# Fitting a minibinder to a winged helix-turn-helix domain

How can a small helical protein cover greasy side chains while also satisfying the charges beside them? The target here, a winged helix-turn-helix domain-containing protein from Alteromonadaceae, mixes both along its helices and strands.

Target sequence: MKDDTTPNNGCNANPNKQDTSAATQRNQIIAFINKHQSANTPEIRRIGIMAPAPRIFELRQQGYKIEKVLERYTDEEGKTHSGVARYYFANNPPANLFDSEVIAA

Starting binder, 91 residues: SSLKEMKKFLKKLIKLIENNQIDKLLSIIKDVYKAIPIPKSDMIDSLSKIKNLNETNKKKLIELVFDIVYGDIPDEFFKSKKFKEIFKKLQ

Structure prediction before any mutation:
């Protein structure tokens, strides 16, 4: 209990996470998309990655073919957000990509 | 609405890319990410490593700024005083 309120040595959680934070985040995005076939920005933020766009750029630089569609997203307060990116690997698009929640770009 | 501001901002960022103004682009992106509630340490390092600009990398940078404007930045930010200050640097 006390440890979750105690600051660490300035690297937050631990030194290994800070040193590989971007690489860890890229691997987490890959794993999430492999498991769920896609990921939108709120889903990526929910796993602790607060700026998905640079991570997606880095993955594309590494050769990953990541496509996106824009969709409407309704948050837990009932607010609708338009233009939310949903990312997927081009060689394994999600089966429900043409769901009514996906907005053609 | 926010869509007008988002579209104007995106066009200005793309123009920086097309004009090979990468240092200015990175400065603007840094200012944006400092002004929204995200961890800043990893973001700045990752973007600061963008050094090479050819036609393929320009295309990837355009995709990046699109994803930043339409994906990472909250809608409300585009109506904020802070955004107006940042946008003024692009005039």
């Amino acid at each position: 209990m006390k440890d979750d309120t105690t600051p660490n040595n300035g690297c937050n959680a631990n030194p290994n996470k800070q040193d590989t934070s971007a690489a860890t985040q890229r691997n987490q995005i890959i794993a999430f998309i492999n498991k769920h076939q896609s990921a939108n920005t709120p889903e990526i933020r929910r796993i602790g990655i607060m700026a998905p766009a640079p991570r997606i750029f880095e993955l594309r630089q590494q050769g990953y073919k990541i496509e996106k569609v824009l969709e409407r997203y309704t948050d837990e307060e009932g607010k609708t957000h338009s233009g939310v990116a949903r990312y997927y690997f081009a060689n394994n698009p999600p089966a429900n990509l043409f769901d009514s929640e996906v907005i053609a770009a | 609405s926010s869509l007008k501001e988002m579209k104007k901002f995106l066009k200005k960022l793309i123009k920086l890319i097309e004009n090979n103004q990468i240092d200015k682009l990175l400065s603007i992106i840094k200012d944006v990410y400092k002004a929204i509630p995200i961890p800043k340490s990893d973001m700045i390092d990752s973007l600061s490593k963008i050094k090479n600009l050819n036609e393929t990398n320009k295309k990837k940078l355009i995709e990046l700024v699109f994803d930043i404007v339409y994906g990472d930045i909250p809608d409300e930010f585009f109506k904020s005083k802070k955004f107006k200050e940042i946008f003024k640097k692009l005039q």

Every structure and outcome below is a prediction, and none rests on a binding measurement. Each variant is compared with the reference, the best design so far, and its edits are dropped unless it becomes the new reference. Residues belong to the binder unless marked as the target's.

## The target's helices and neighbouring loop

What follows from K11->E, I38->M and E76->D together? I38 rests against target M50, while the other two have no steady partner. Predicted affinity decreases sharply, and the model cannot place the binder reliably. A flexible methionine may fit worse than branched isoleucine, but no edit is tested alone here.

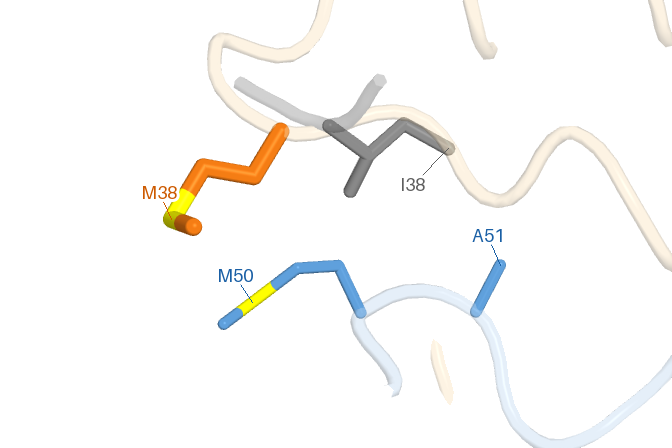
I38->M is overlaid on the reference pose near target M50 and A51, with the old side chain gray, the new one orange and target residues blue. Throughout, dashed lines are the polar contacts of just the one model drawn; the text counts only contacts that most of the models share.

How does D67->M fare? This helix 4 aspartate touches target A53 and Y87 and forms salt bridges with target R60 and K68. The variant is far less likely to bind, by the model, and has no dependable pose. Methionine presumably leaves those positive charges without their partner.

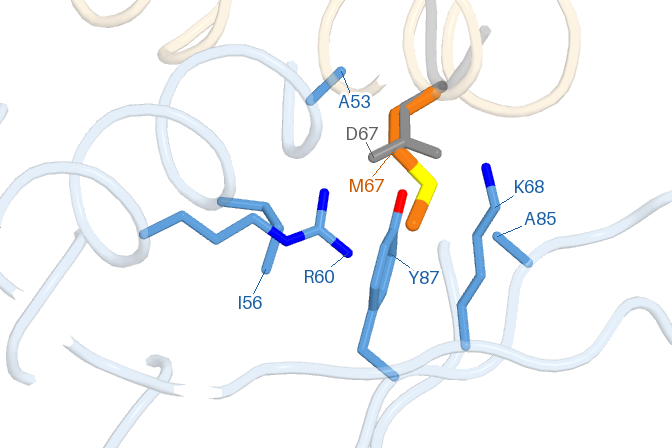
D67->M is overlaid on the reference pose among target A53, R60, K68 and Y87.

What about N20->D, S46->T and E63->F? N20 has no lasting contact, S46 grazes target E58, and E63 grazes target R60. The set is predicted to impair binding severely, leaving the pose uncertain. Losing an acid near arginine may contribute, though such faint contacts explain little.

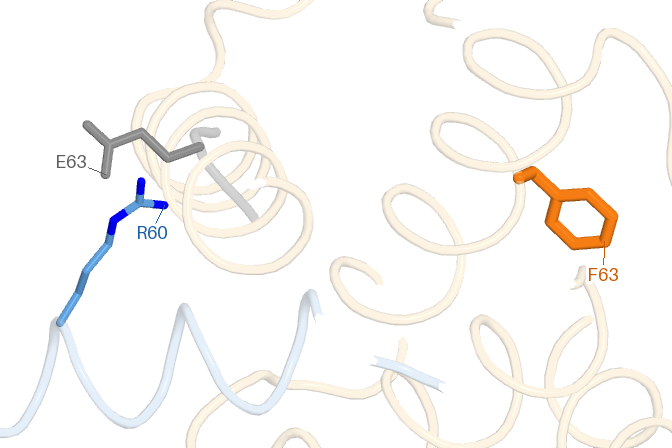
E63->F is overlaid on the reference pose beside target R60.

Does the hydroxyl removed by Y33->F matter? Y33, in helix 2, only brushes target A53. Predicted affinity decreases. F33 makes no steady contact, so the hydroxyl may help seat this edge of the interface.

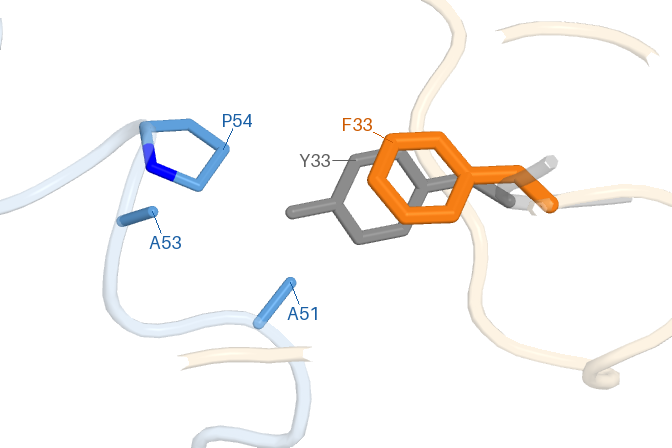
Y33->F is shown near target A51, A53 and P54.

## Helices 4 and 5 along the target's strands

What happens with F66->S and E76->D? F66 lies against target K68 and L70, while E76 has no steady partner. By the model, binding becomes much less likely, and no reliable pose emerges. This pair alone cannot tell us which edit is responsible.

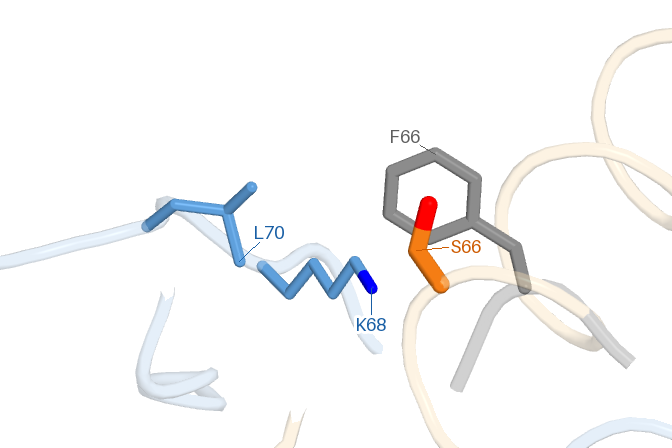
F66->S is shown beside target K68 and L70.

How do K40->E, L64->F and Y70->F compare? K40 has no lasting contact, L64 meets target A53 and F57, and Y70 skims target G83. Predicted affinity increases, and this variant becomes the reference.

F64 now also reaches target P54. F70 nestles against target L70 and G83, and its backbone hydrogen-bonds to that of target A85. Elsewhere, G71 gains a backbone hydrogen bond to target T41, and E63 settles against target R60. The rings probably cover nonpolar surface better, although the credit cannot be divided among the edits.

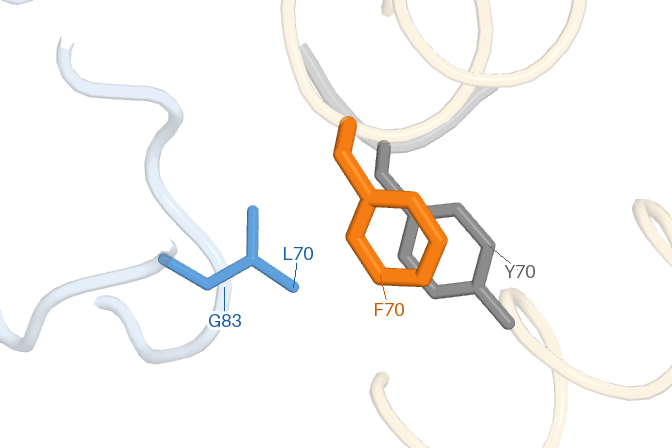
Y70->F is shown with target L70 and G83.

What does E76->D do alone? In the new reference, E76 lightly touches target K79 and H81. The shortening is predicted to impair binding greatly. D76 gains a salt bridge to target K79 while E63 loses its packing against target R60, which hardly explains so large a drop. This edit may also have hurt both earlier variants that carried it.

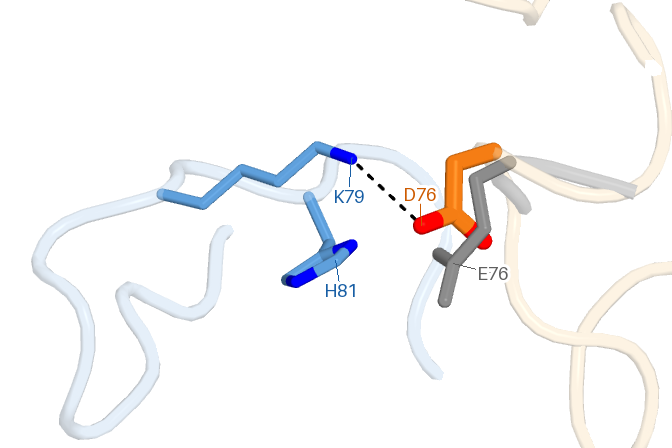
E76->D is shown near target K79 and H81.

## Helix 4 and its surroundings

What comes of K60->M, D67->W and G71->E? K60 hydrogen-bonds to target Q61, D67 holds its salt bridges and a hydrogen bond to target Y87, and the G71 backbone bonds to target T41 and R45. Predicted affinity decreases steeply, with no trustworthy pose. Removing the aspartate could suffice, and a side chain at 71 may add crowding.

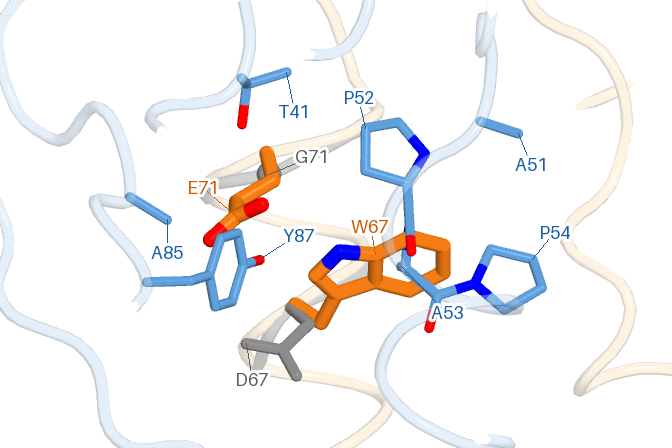
D67->W and G71->E are overlaid on the reference pose near target T41, A53, A85 and Y87.

How does the site respond to F66->D, G71->W and D72->F? F66 covers target K68 and L70, and G71 bonds to target T41 and R45. D72 lies along target A51, P52 and A53, hydrogen-bonding to the last and to target R45. The variant is much less likely to bind, by the model.

The binder adopts a different pose. D66 pairs with target K68, W71 spreads over target T41, P42, R45, Y73 and V84, and F72 meets only target R45. The large rings probably prevent the original close approach.

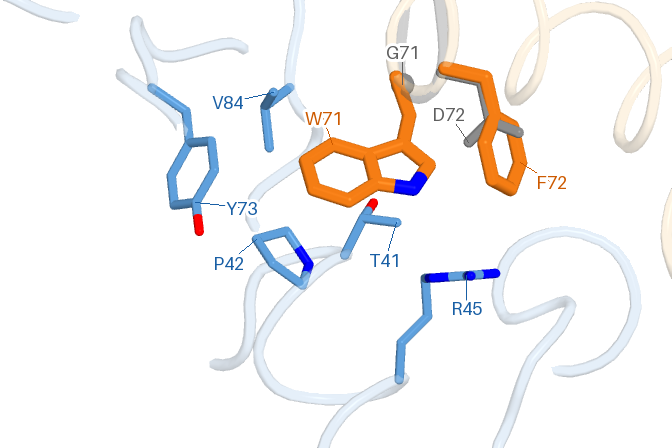
G71->W and D72->F are shown near target T41, P42, R45, Y73 and V84, with the old binder overlaid on the new pose.

What results from I38->M, I50->Q and E63->D? I38 touches target M50 and A51, I50 touches target F57, and E63 leans on target R60. Predicted affinity decreases greatly. M38 and Q50 lose their partners, and D63 only grazes target R60 and K68. The backbone bonds from F70 to target A85 and G71 to target T41 also vanish, suggesting that the whole interface loosens.

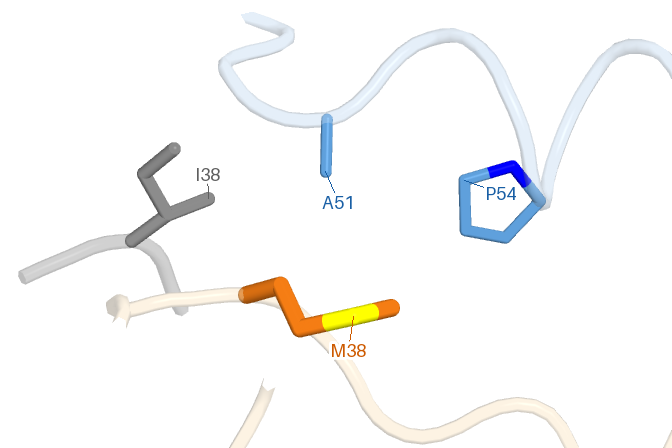
I38->M is shown near target A51 and P54, with the old binder overlaid on the new pose.

What is the effect of M43->H, G71->N and D72->Y? M43 rests on target P54, while G71 and D72 hydrogen-bond around target T41, R45 and A53. These edits are predicted to impair binding heavily, and the model finds no dependable placement. Extra bulk at 71 and 72 is again a plausible cause, though histidine may also suit the proline less well.

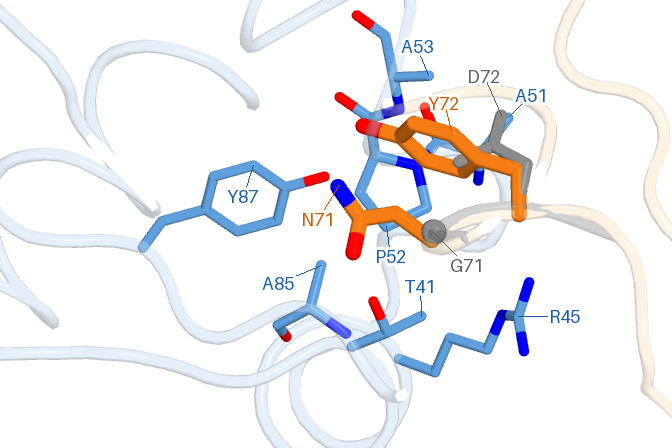
G71->N and D72->Y are overlaid on the reference pose near target T41, R45, A51 and A53.

What about F66->S paired with P74->E? F66 still lies against target K68 and L70, and loop residue P74 has no steady partner. This variant is more likely to bind, by the model, and becomes the reference.

S66 hydrogen-bonds to target K68, E74 forms a salt bridge with target R45, and D75 gains a bond to the backbone of target S82. Polar partners seem to suit these basic residues. The ring at 66 is dispensable here, which points toward E76->D as the trouble in the earlier pairing.

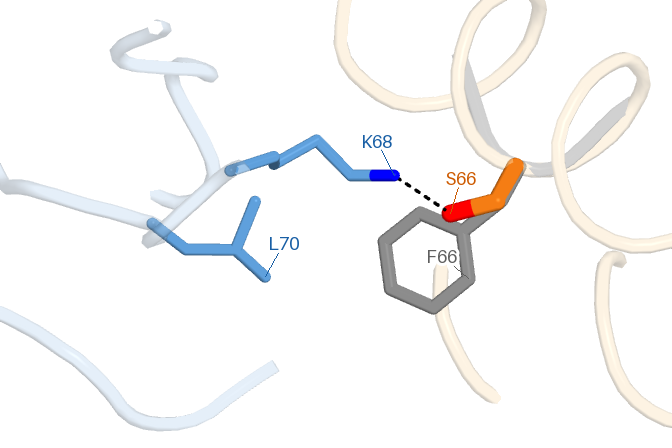
F66->S is shown next to target K68 and L70.

How do L3->S, F70->A and E74->P fare? L3 skims target L70, S82, G83 and I103. F70 sits on target L70 and G83 with its backbone bonded to target A85, and E74 pairs with target R45. Predicted affinity decreases sharply. S3 and P74 have no steady contact, A70 only brushes the strands, and a salt bridge from D42 to target R55 disappears. Lost packing and lost charge pairing probably both contribute.

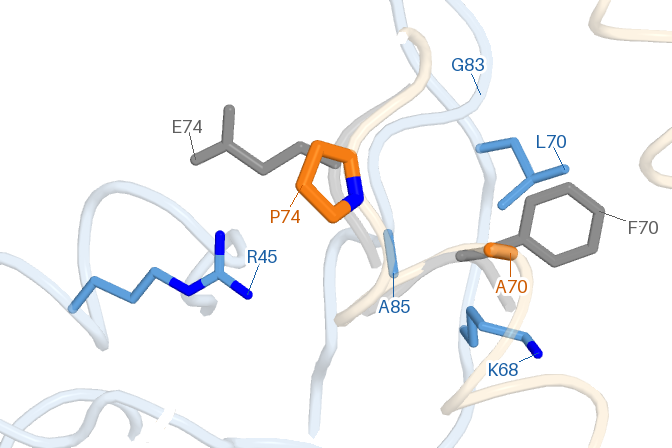
F70->A and E74->P are shown with target R45, L70, G83 and A85.

What does reversing a charge with D67->R do? D67 pairs with target R60 and K68 and bonds to target Y87. By the model, the binder is far less likely to bind, and its pose is unresolved. Arginine probably repels both basic partners, in keeping with a need for negative charge here.

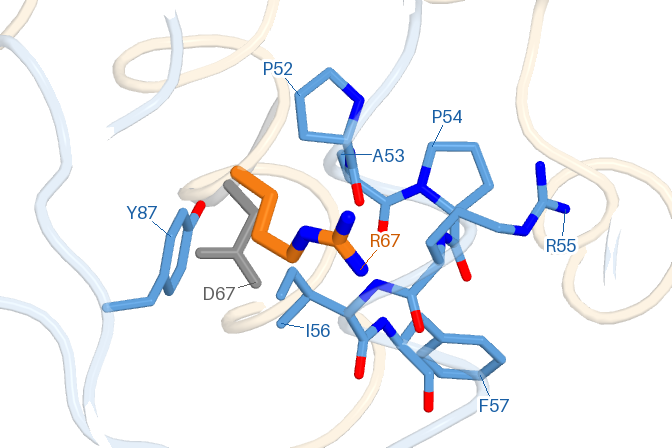
D67->R is overlaid on the reference pose near target A53, R55, I56 and Y87.

Can L61->A matter, when L61 has no steady contact with the target? The edit is predicted to improve binding and is carried into the reference. A61 has no partner either, but D42 now touches target A51, D45 pairs with target R55, and K49 meets target P54. K60 loses its bond to target Q61. The smaller side chain may let helix 3 settle differently, an indirect effect the contacts cannot establish.

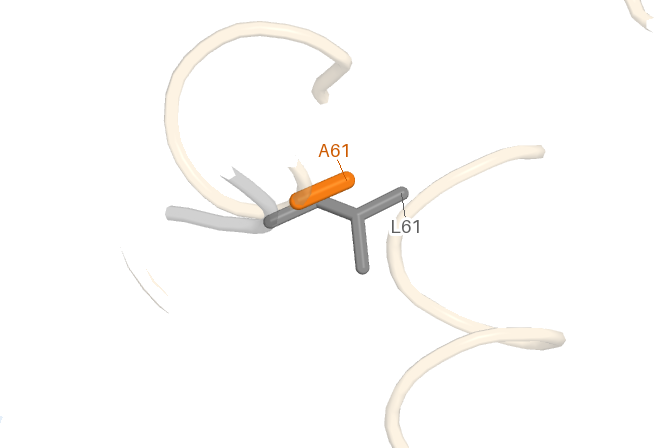
L61->A is shown, with no target residue close enough to draw.

## Helices 1 and 4 at the strand edge

What follows from L3->N, E63->D and F70->W? L3 grazes target L70, S82 and G83, E63 forms a salt bridge with target R60, and F70 lies on target L70 and G83. Predicted affinity decreases.

N3 hydrogen-bonds to target S82 and G83, and W70 keeps the ring's contacts while adding target K68. However, D63 loses its partner, S66 releases target K68, and D67 loses target A53 and Y87. Aspartate may be too short at 63, and tryptophan may displace its neighbours.

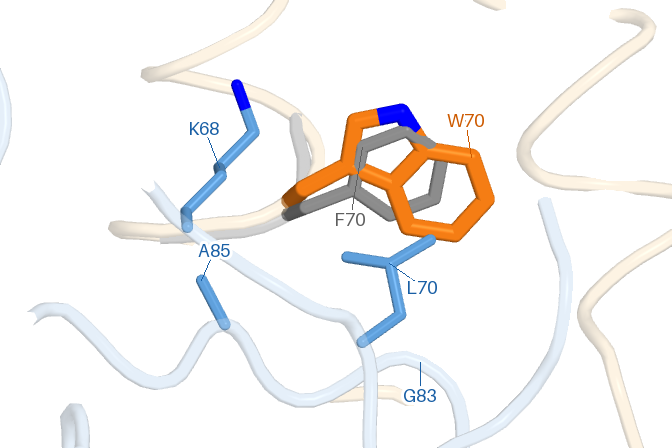
F70->W is shown with target K68, L70, G83 and A85.

And what of L3->R, E63->K and D72->H? L3 brushes the target's strands, E63 pairs with target R60, and D72 touches target A51 and bonds to target R45 and A53. The variant is less likely to bind, by the model.

R3 and K7 gain salt bridges to target E101, but K63 puts positive charge beside target R60, and H72 only skims target R45. I38 and P39 also leave target M50. The new pairs apparently cannot offset these losses.

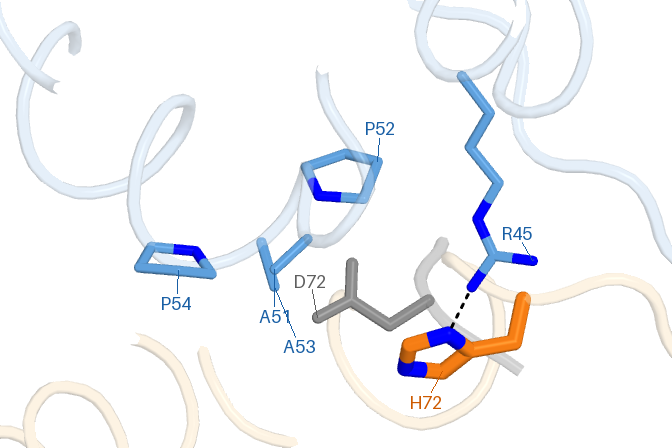
D72->H is shown near target R45, A51, P52 and A53.

## The whole interface

The best design carries K40->E, L61->A, L64->F, F66->S, Y70->F and P74->E. It is far more likely to bind than the start, by the model, and its interface is predicted with confidence.

Final sequence: SSLKEMKKFLKKLIKLIENNQIDKLLSIIKDVYKAIPIPESDMIDSLSKIKNLNETNKKKAIEFVSDIVFGDIEDEFFKSKKFKEIFKKLQ

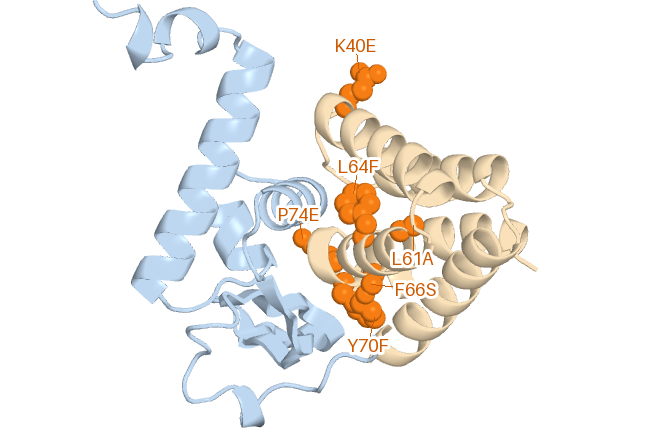
The final complex shows the target in pale blue, the binder in pale orange and the changed side chains as orange spheres.

The predictions favor acids facing the target's basic residues. The clearest case is D67, between target R60 and K68. Glutamates are favored at 63, 74 and 76, reaching target R60, R45 and K79 respectively, with S66 as a small polar partner for target K68.

They also favor nonpolar cover from F64 over target A53, P54 and F57, from F70 over target L70 and G83, and from I38 at target M50. Most of these preferences rest on combined edits. Single edits support keeping Y33 and using alanine at 61.

The predictions disfavor removing or reversing the charges at 63 and 67, shortening E63 or E76, and adding bulk at G71 and D72, where the binder's backbone approaches the target closely.